This site on an Acinetobacter HNH endonuclease family protein posed a mixed chemical problem: a binder had to cover a largely helical stretch of leucine, methionine, valine and alanine while accommodating the lysines, threonines and glutamate among them.

Target sequence: MAKGQAIKYTLEQLDFVKSNCTLERKELTRLFNEKFETQLTVQCLSSLCKRNKWSTGRTGRFEKGSVPPNKGTKGLTGANKTSFKKGQSPWNTKPIGYERIDNKDGYVHIKIAEPNIFALKHRHEWEKHYGPVPDNHVVAFKNQDKTDCRIENLILMSKAEMVRYAKGFHKLANPTTNETCLLMAKVKAKAAKLKKGEQ

Starting minibinder: PEEFLRASRKGLRYALSLDPQSLTREEFREIVRLLMAVYRNAKREGIPEVYRHFRATLDARIEVYASNPEMVAFIRYLRNQ

The predicted pose of the binder on its target:
Amino acid sequence: MAKGQAIKYTLEQLDFVKSNCTLERKELTRLFNEKFETQLTVQCLSSLCKRNKWSTGRTGRFEKGSVPPNKGTKGLTGANKTSFKKGQSPWNTKPIGYERIDNKDGYVHIKIAEPNIFALKHRHEWEKHYGPVPDNHVVAFKNQDKTDCRIENLILMSKAEMVRYAKGFHKLANPTTNETCLLMAKVKAKAAKLKKGEQ
Amino acid sequence: PEEFLRASRKGLRYALSLDPQSLTREEFREIVRLLMAVYRNAKREGIPEVYRHFRATLDARIEVYASNPEMVAFIRYLRNQ
């Protein structure tokens, strides 16, 4: 799965755990592993629930005797005591809907769920309107602006279409002509497919 | 802009070289839809070389495809939109 990460959960897996977090952790783990065909330990899911503050709710008390009390190790990395930018908090305290631009890829990332589950905003916007992005597809920007995630600026491109775009049009594209370039790539890819491998 | 026009013309010519008799009705409708999207977008974005070339290419093709009524209907549809 993800490289360099311990465990990555899909959104479906996270929803399952959240919806069933009142179950005993052994039972939750058994059902999780059965449903998703995994072999996670009870400790893995217990850790996930703790990170998200998804409690069993069955005890009604803090730290039943079977779990050590929190020794002041809160999951919060508190901001400074003084902050004139109210509502701007570190990652672990941001509300759903919080956005930021990733310095490395330039894309807008939006928080869509706890615990700090971020998604690419343009992909998220597309999926809200049209359903899941298919395999071997990407969501591209008509005007080449990675921060303009309005649905009318988004267009679904297959791998085959992107190959034609890269080969024939990307050097010619600017914010004004780029949508036409992407559409021409779609025409070429479709025509090539209909000619059954002819160029 | 010259390279852009050349690339656009090549793509349009390639798509119009398809034999409509070798396509299903849905395949034909899909390629028509894509070509119309290119035309409308080029016109809306003010890329006149592309949409003028598109129109000129269609006019020339009506004579080439005169014996193929489905292609003539397709070309006339594009001209009227």

All structures and outcomes here came from computation, not experiment. The binder had 81 residues, so any higher residue number belongs to the target. Each candidate was compared with the parent sequence, meaning the best design at that point.

## Candidate 1

The F4L, E27D, N41T variant probably bound more strongly, going by the prediction. Leu4, in helix 1, only grazed the target where Phe4 had rested against Leu172, Thr177 and Cys181. In helix 2, Asp27 stayed against Leu194 and added a salt bridge to Lys190. Thr41 gave up Asn41's hydrogen bond to Thr180, but the backbone of Ala42 supplied one instead. No single change could be credited, and all three entered the parent sequence.

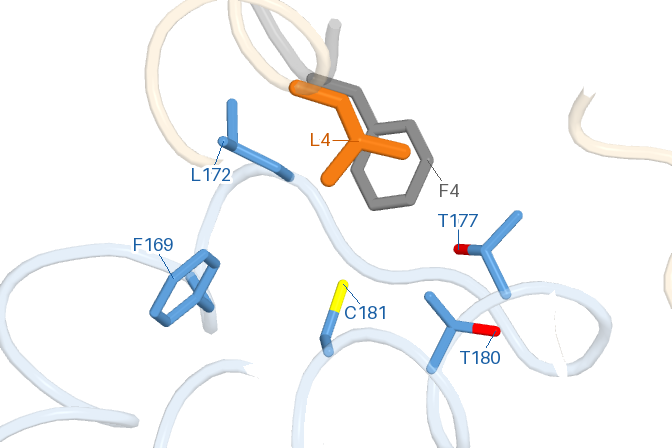
F4L beside target Phe169, Leu172 and Cys181, with the old side chain gray, the new one orange and target residues blue. The close-ups each come from a single predicted structure, whose polar contacts are dashed; the text counts only contacts that most of the models share.

## Candidate 2

A quick pass on L4F and L35V suggested weaker predicted binding, so neither was kept. The restored Phe4 lay against Thr177, Thr180 and Cys181, and the shorter Val35 still reached Val187. Elsewhere, the Glu30 salt bridge to Lys190 and the Ala42 hydrogen bond to Thr180 disappeared, which may have outweighed the ring's extra contact.

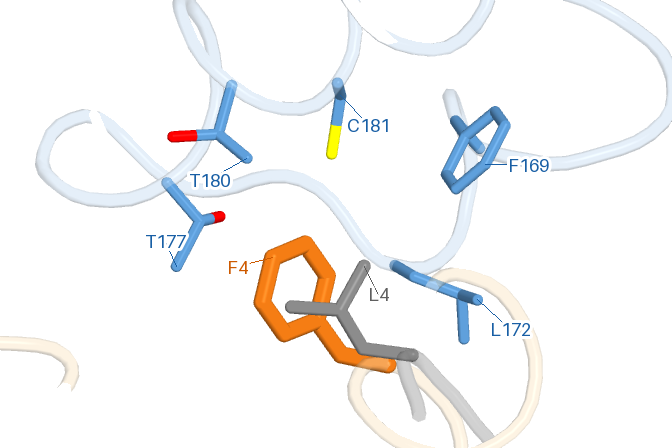
L4F near target Leu172, Thr177, Thr180 and Cys181.

## Candidate 3

With E30R, the binder was predicted to hold the target far less avidly. Glu30, in helix 2, had formed a salt bridge with Lys190, whereas the variant could not be placed reliably. Putting a positive charge opposite that lysine plausibly turned attraction into repulsion. Glutamate stayed.

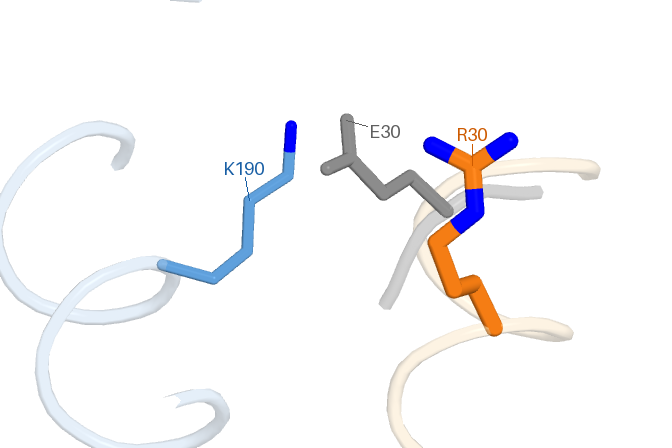
E30R with target Lys190.

## Candidate 4

The L18W, D27F, I47T variant was expected to bind far less strongly and was dropped. Loop residue Leu18 had nestled against Ala191, Leu194 and Lys195, Asp27 had paired with Lys190, and Ile47 had touched Thr177 and Thr180. No dependable complex emerged, leaving the added bulk, the lost charge and the smaller, polar threonine all as suspects.

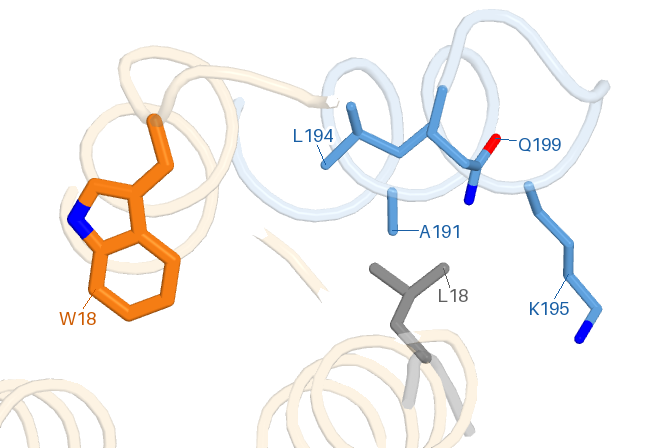
L18W near target Ala191, Leu194 and Lys195, with the variant overlaid on the earlier pose.

## Candidate 5

In the model, E3Y, L35G and E45D seemed to hurt binding badly. Glu3 had leaned on Leu172, Leu35 had covered Val187, and Glu45 had hydrogen-bonded to Thr180; the new contacts were too uncertain to read. Glycine removes a hydrophobic side chain and tends to loosen a helix, so L35G was a reasonable suspect, though it was not isolated. None was retained.

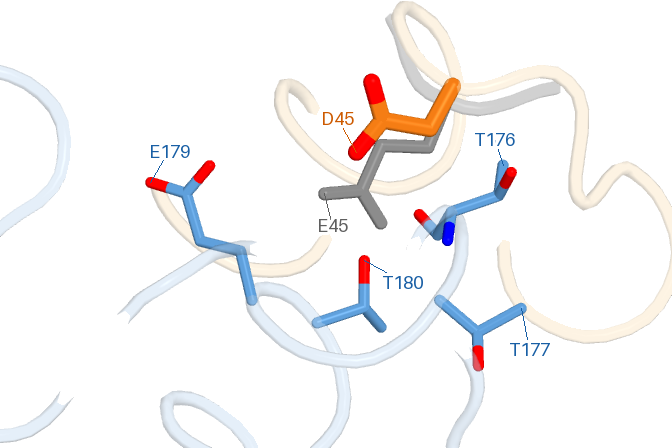
E45D beside target Thr176, Thr177, Glu179 and Thr180.

## Candidate 6

With I47L, the modelled binder may well have bound more avidly. This loop residue sat against Thr177 and Thr180 both before and after, so the contacts did not explain the gain. Leucine branches farther from the backbone than isoleucine and perhaps fitted more comfortably. It joined the parent sequence.

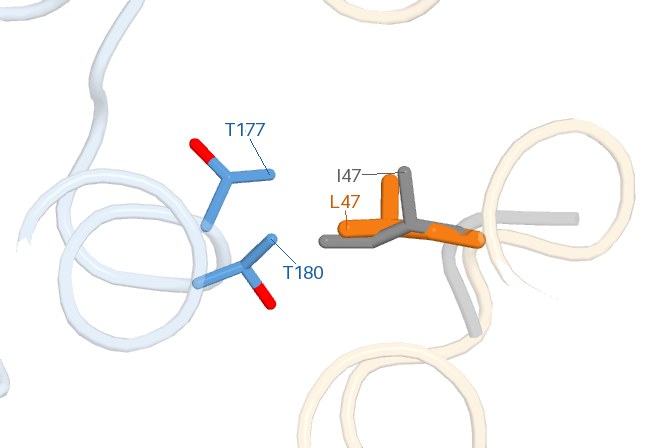
I47L with target Thr177 and Thr180.

## Candidate 7

The G11M variant was predicted to bind more strongly and became the parent sequence. Gly11, in helix 1, had scarcely reached Met184, Val187 and Lys188, while methionine settled against all three. Binder Ser8 also met Met184, although Leu4 lost Phe169 and Phe54 lost Met184. The flexible, nonpolar side chain probably filled space that glycine had left empty.

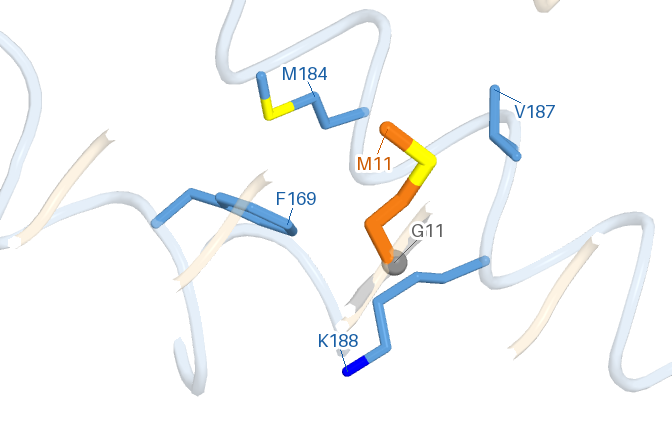
G11M among target Phe169, Met184, Val187 and Lys188.

## Candidate 8

A quick pass on M11Y showed a steep fall in predicted binding. Tyrosine kept Lys188 and reached Phe169 but abandoned Met184 and Val187. Its rigid, polar-tipped ring apparently could not follow that hydrophobic surface as methionine had, and Met11 remained.

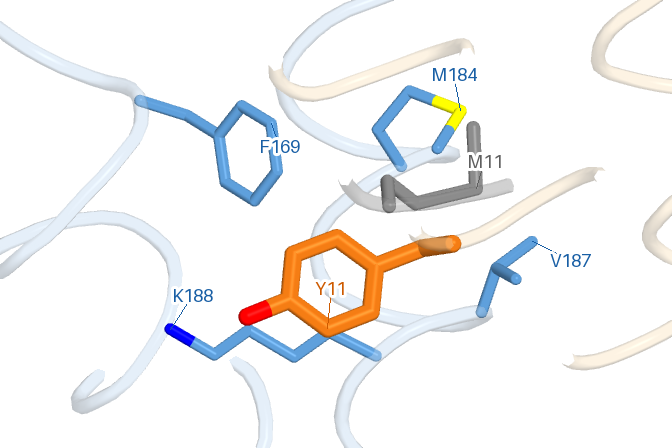
M11Y with target Phe169, Met184, Val187 and Lys188.

## Candidate 9

With L4R, S17P and E45R, the binder was expected to bind much less avidly, and the set was discarded. Leu4 had contacted Leu172 and Thr177, while Ser17 and Glu45 had hydrogen-bonded to Lys195 and Thr180, respectively. The variant gave no trustworthy arrangement. A charge beside Leu172 or a proline in helix 1 could have done harm, but the three effects were inseparable.

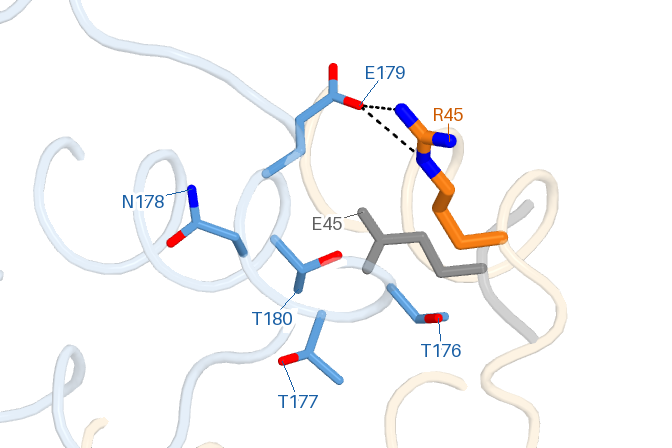
E45R near target Thr176, Thr177, Glu179 and Thr180.

## Candidate 10

The L4F, K10R, T41E variant probably bound far less strongly, as computed, and was set aside. Phe4 extended leucine's contacts to Thr180, Cys181 and Met184, and position 10 had no lasting target contact either way. Glu41 kept threonine's neighbours but brought a negative charge close to Glu179, while Glu3 lost Leu172 and Glu45 lost its bond to the Thr180 backbone. Repulsion may have outweighed the broader packing.

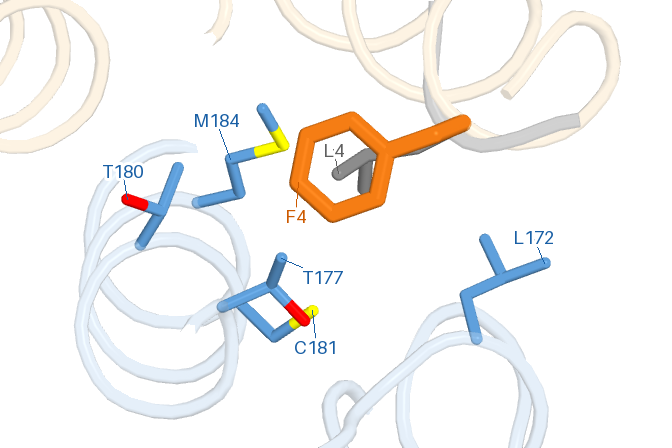
L4F among target Leu172, Thr177, Cys181 and Met184.

## Candidate 11

E30W seemed to hurt predicted binding severely and was not kept. Glu30 had lain along Lys190, but tryptophan turned to Lys186 and the binder shifted, with Met11 losing Val187. Together with E30R, this suggested that the position suited an acidic side chain near Lys190 better than a bulky or basic one.

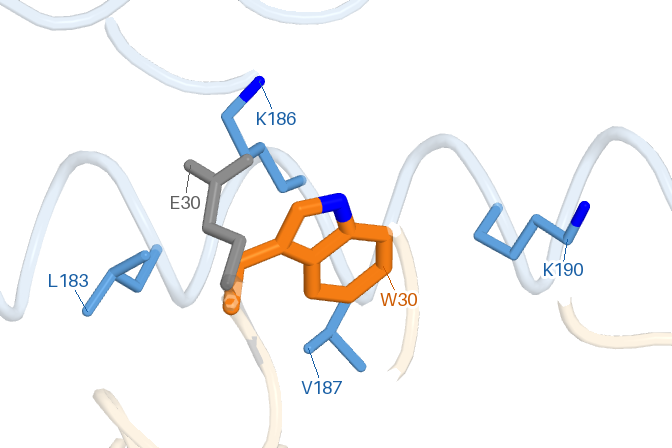
E30W near target Lys186, Val187 and Lys190, with the old binder overlaid on the new pose.

## Candidate 12

With Y39F and E45R, the binder may well have bound more avidly, according to the prediction. Position 39 made no persistent target contact before or after. Glu45, at the end of helix 2, had bonded to Thr180 but sat near the like-charged Glu179; Arg45 instead hydrogen-bonded to the Thr176 backbone. Thr180 gained contact with Val50 while losing Thr41 and the Ala42 bond. Relief of repulsion was a plausible cause, though Y39F could have contributed. Both changes entered the parent sequence.

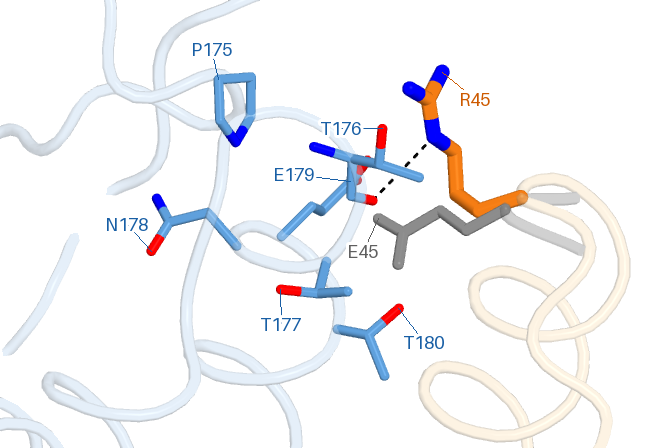
E45R beside target Pro175, Thr176, Glu179 and Thr180.

## Candidate 13

The L4K variant was computed to bind far less strongly. Leu4 had rested on Leu172 and Thr177, and with lysine there the model found no convincing placement. A charged group was probably costly against this largely nonpolar patch, consistent with the earlier variant containing L4R. Leucine stayed.

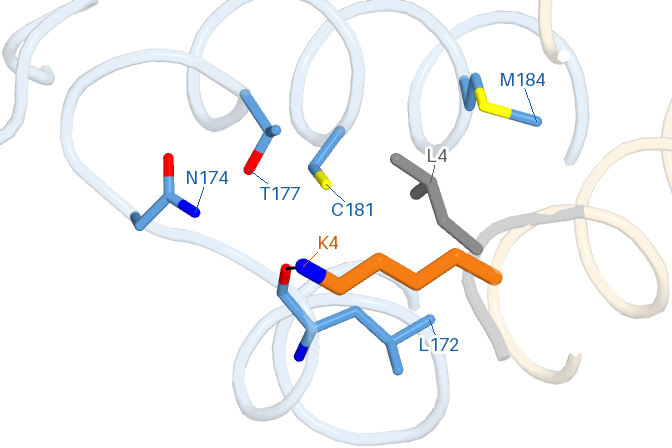
L4K near target Leu172, Thr177 and Cys181.

## Candidate 14

A quick pass on L34R, A42V and V50T pointed to much weaker predicted binding. Arg34, in helix 2, retained leucine's contacts with Lys186, Val187 and Lys190, adding a salt bridge to Glu161 and a hydrogen bond to the Lys186 backbone. Val42, like alanine, only brushed Thr180. However, Thr50 in helix 3 let go of Thr180, Ile31 left Leu194, and Arg45 lost its bond to Thr176. The new polar contacts apparently did not compensate, and the parent sequence stood.

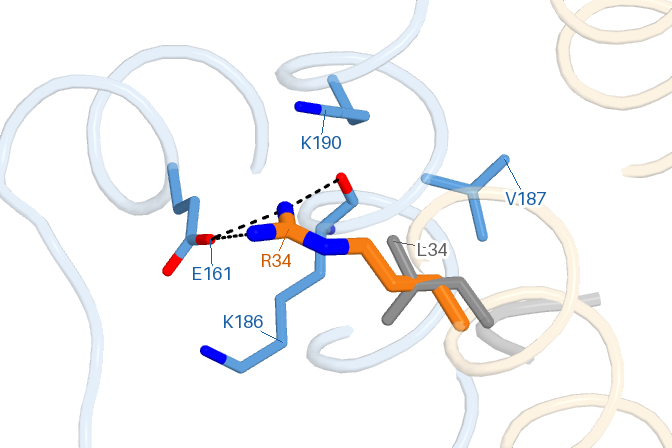
L34R with target Glu161, Lys186, Val187 and Lys190.

## Candidate 15

With S17K and A37F, the binder was predicted to bind far less avidly, and both were dropped. Ser17 had hydrogen-bonded to Lys195 and Ala37 had sat against Leu183, but the variant's position was unresolved. Lysine facing lysine, or a large ring crowding alanine's space, could each have been responsible.

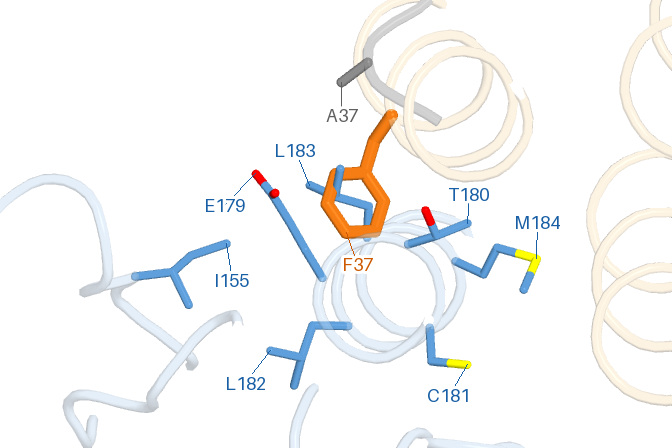
A37F near target Glu179, Thr180 and Leu183, with the variant overlaid on the earlier pose.

## Candidate 16

The M11F, A42V variant probably bound far less strongly, by the model's estimate, and was not adopted. Phe11 kept Met184 and Val187 but lost Lys188, and position 42 still only skimmed Thr180. Thr41 gained a hydrogen bond to Thr180 and Arg45 a salt bridge to Glu179, while Val50 lost Thr180. Like tyrosine, phenylalanine covered only part of methionine's footprint, although A42V may have shared the blame.

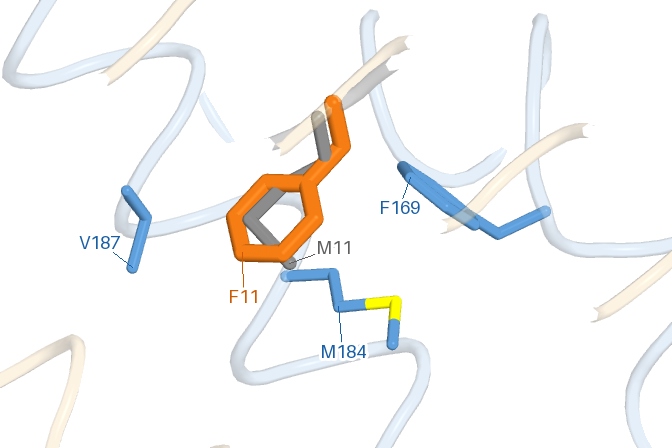
M11F near target Phe169, Met184 and Val187, with the old binder overlaid on the new pose.

## The resulting design

Candidate 12 was the best overall, with far better predicted binding than the start and a confidently modelled interface. It carried F4L, G11M, E27D, Y39F, N41T, E45R and I47L.

Final sequence: PEELLRASRKMLRYALSLDPQSLTREDFREIVRLLMAVFRTAKRRGLPEVYRHFRATLDARIEVYASNPEMVAFIRYLRNQ

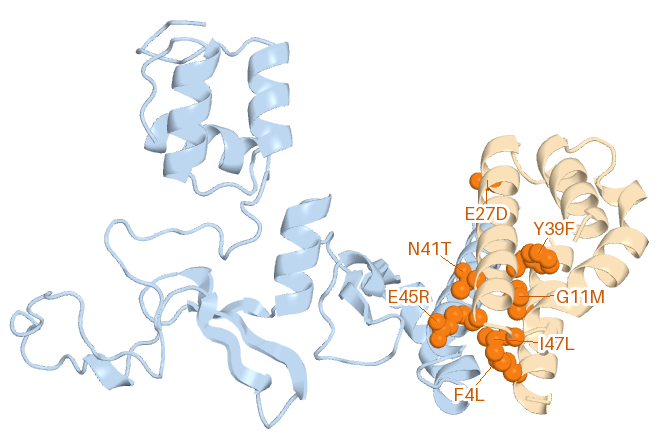
The final complex, with the target pale blue, the binder pale orange and side chains that differ from the start as orange spheres.

## What the predictions favored

The predictions favored a mostly aliphatic binder face along the target helix. The clearest evidence came from single changes: flexible Met11 across Met184, Val187 and Lys188, leucine at 47 beside Thr177, and leucine over lysine at 4 beside Leu172. Binder Tyr14, Leu18, Ile31, Leu34, Leu35, Ala37 and Val38 extended that face, though none was tested alone.

Around it, the favored design placed acidic Glu30 near Lys190, a hydrogen-bonding Ser17 at Lys195, and neutral Thr41 with basic Arg44 and Arg45 toward Glu179 and Thr176. The predictions argued against aromatic rings at 11, a positive charge at 4, and basic or bulky residues at 30. Less certainly, because the changes came in groups, they also disfavored an acid at 41 and new glycine or proline in the contacting helices.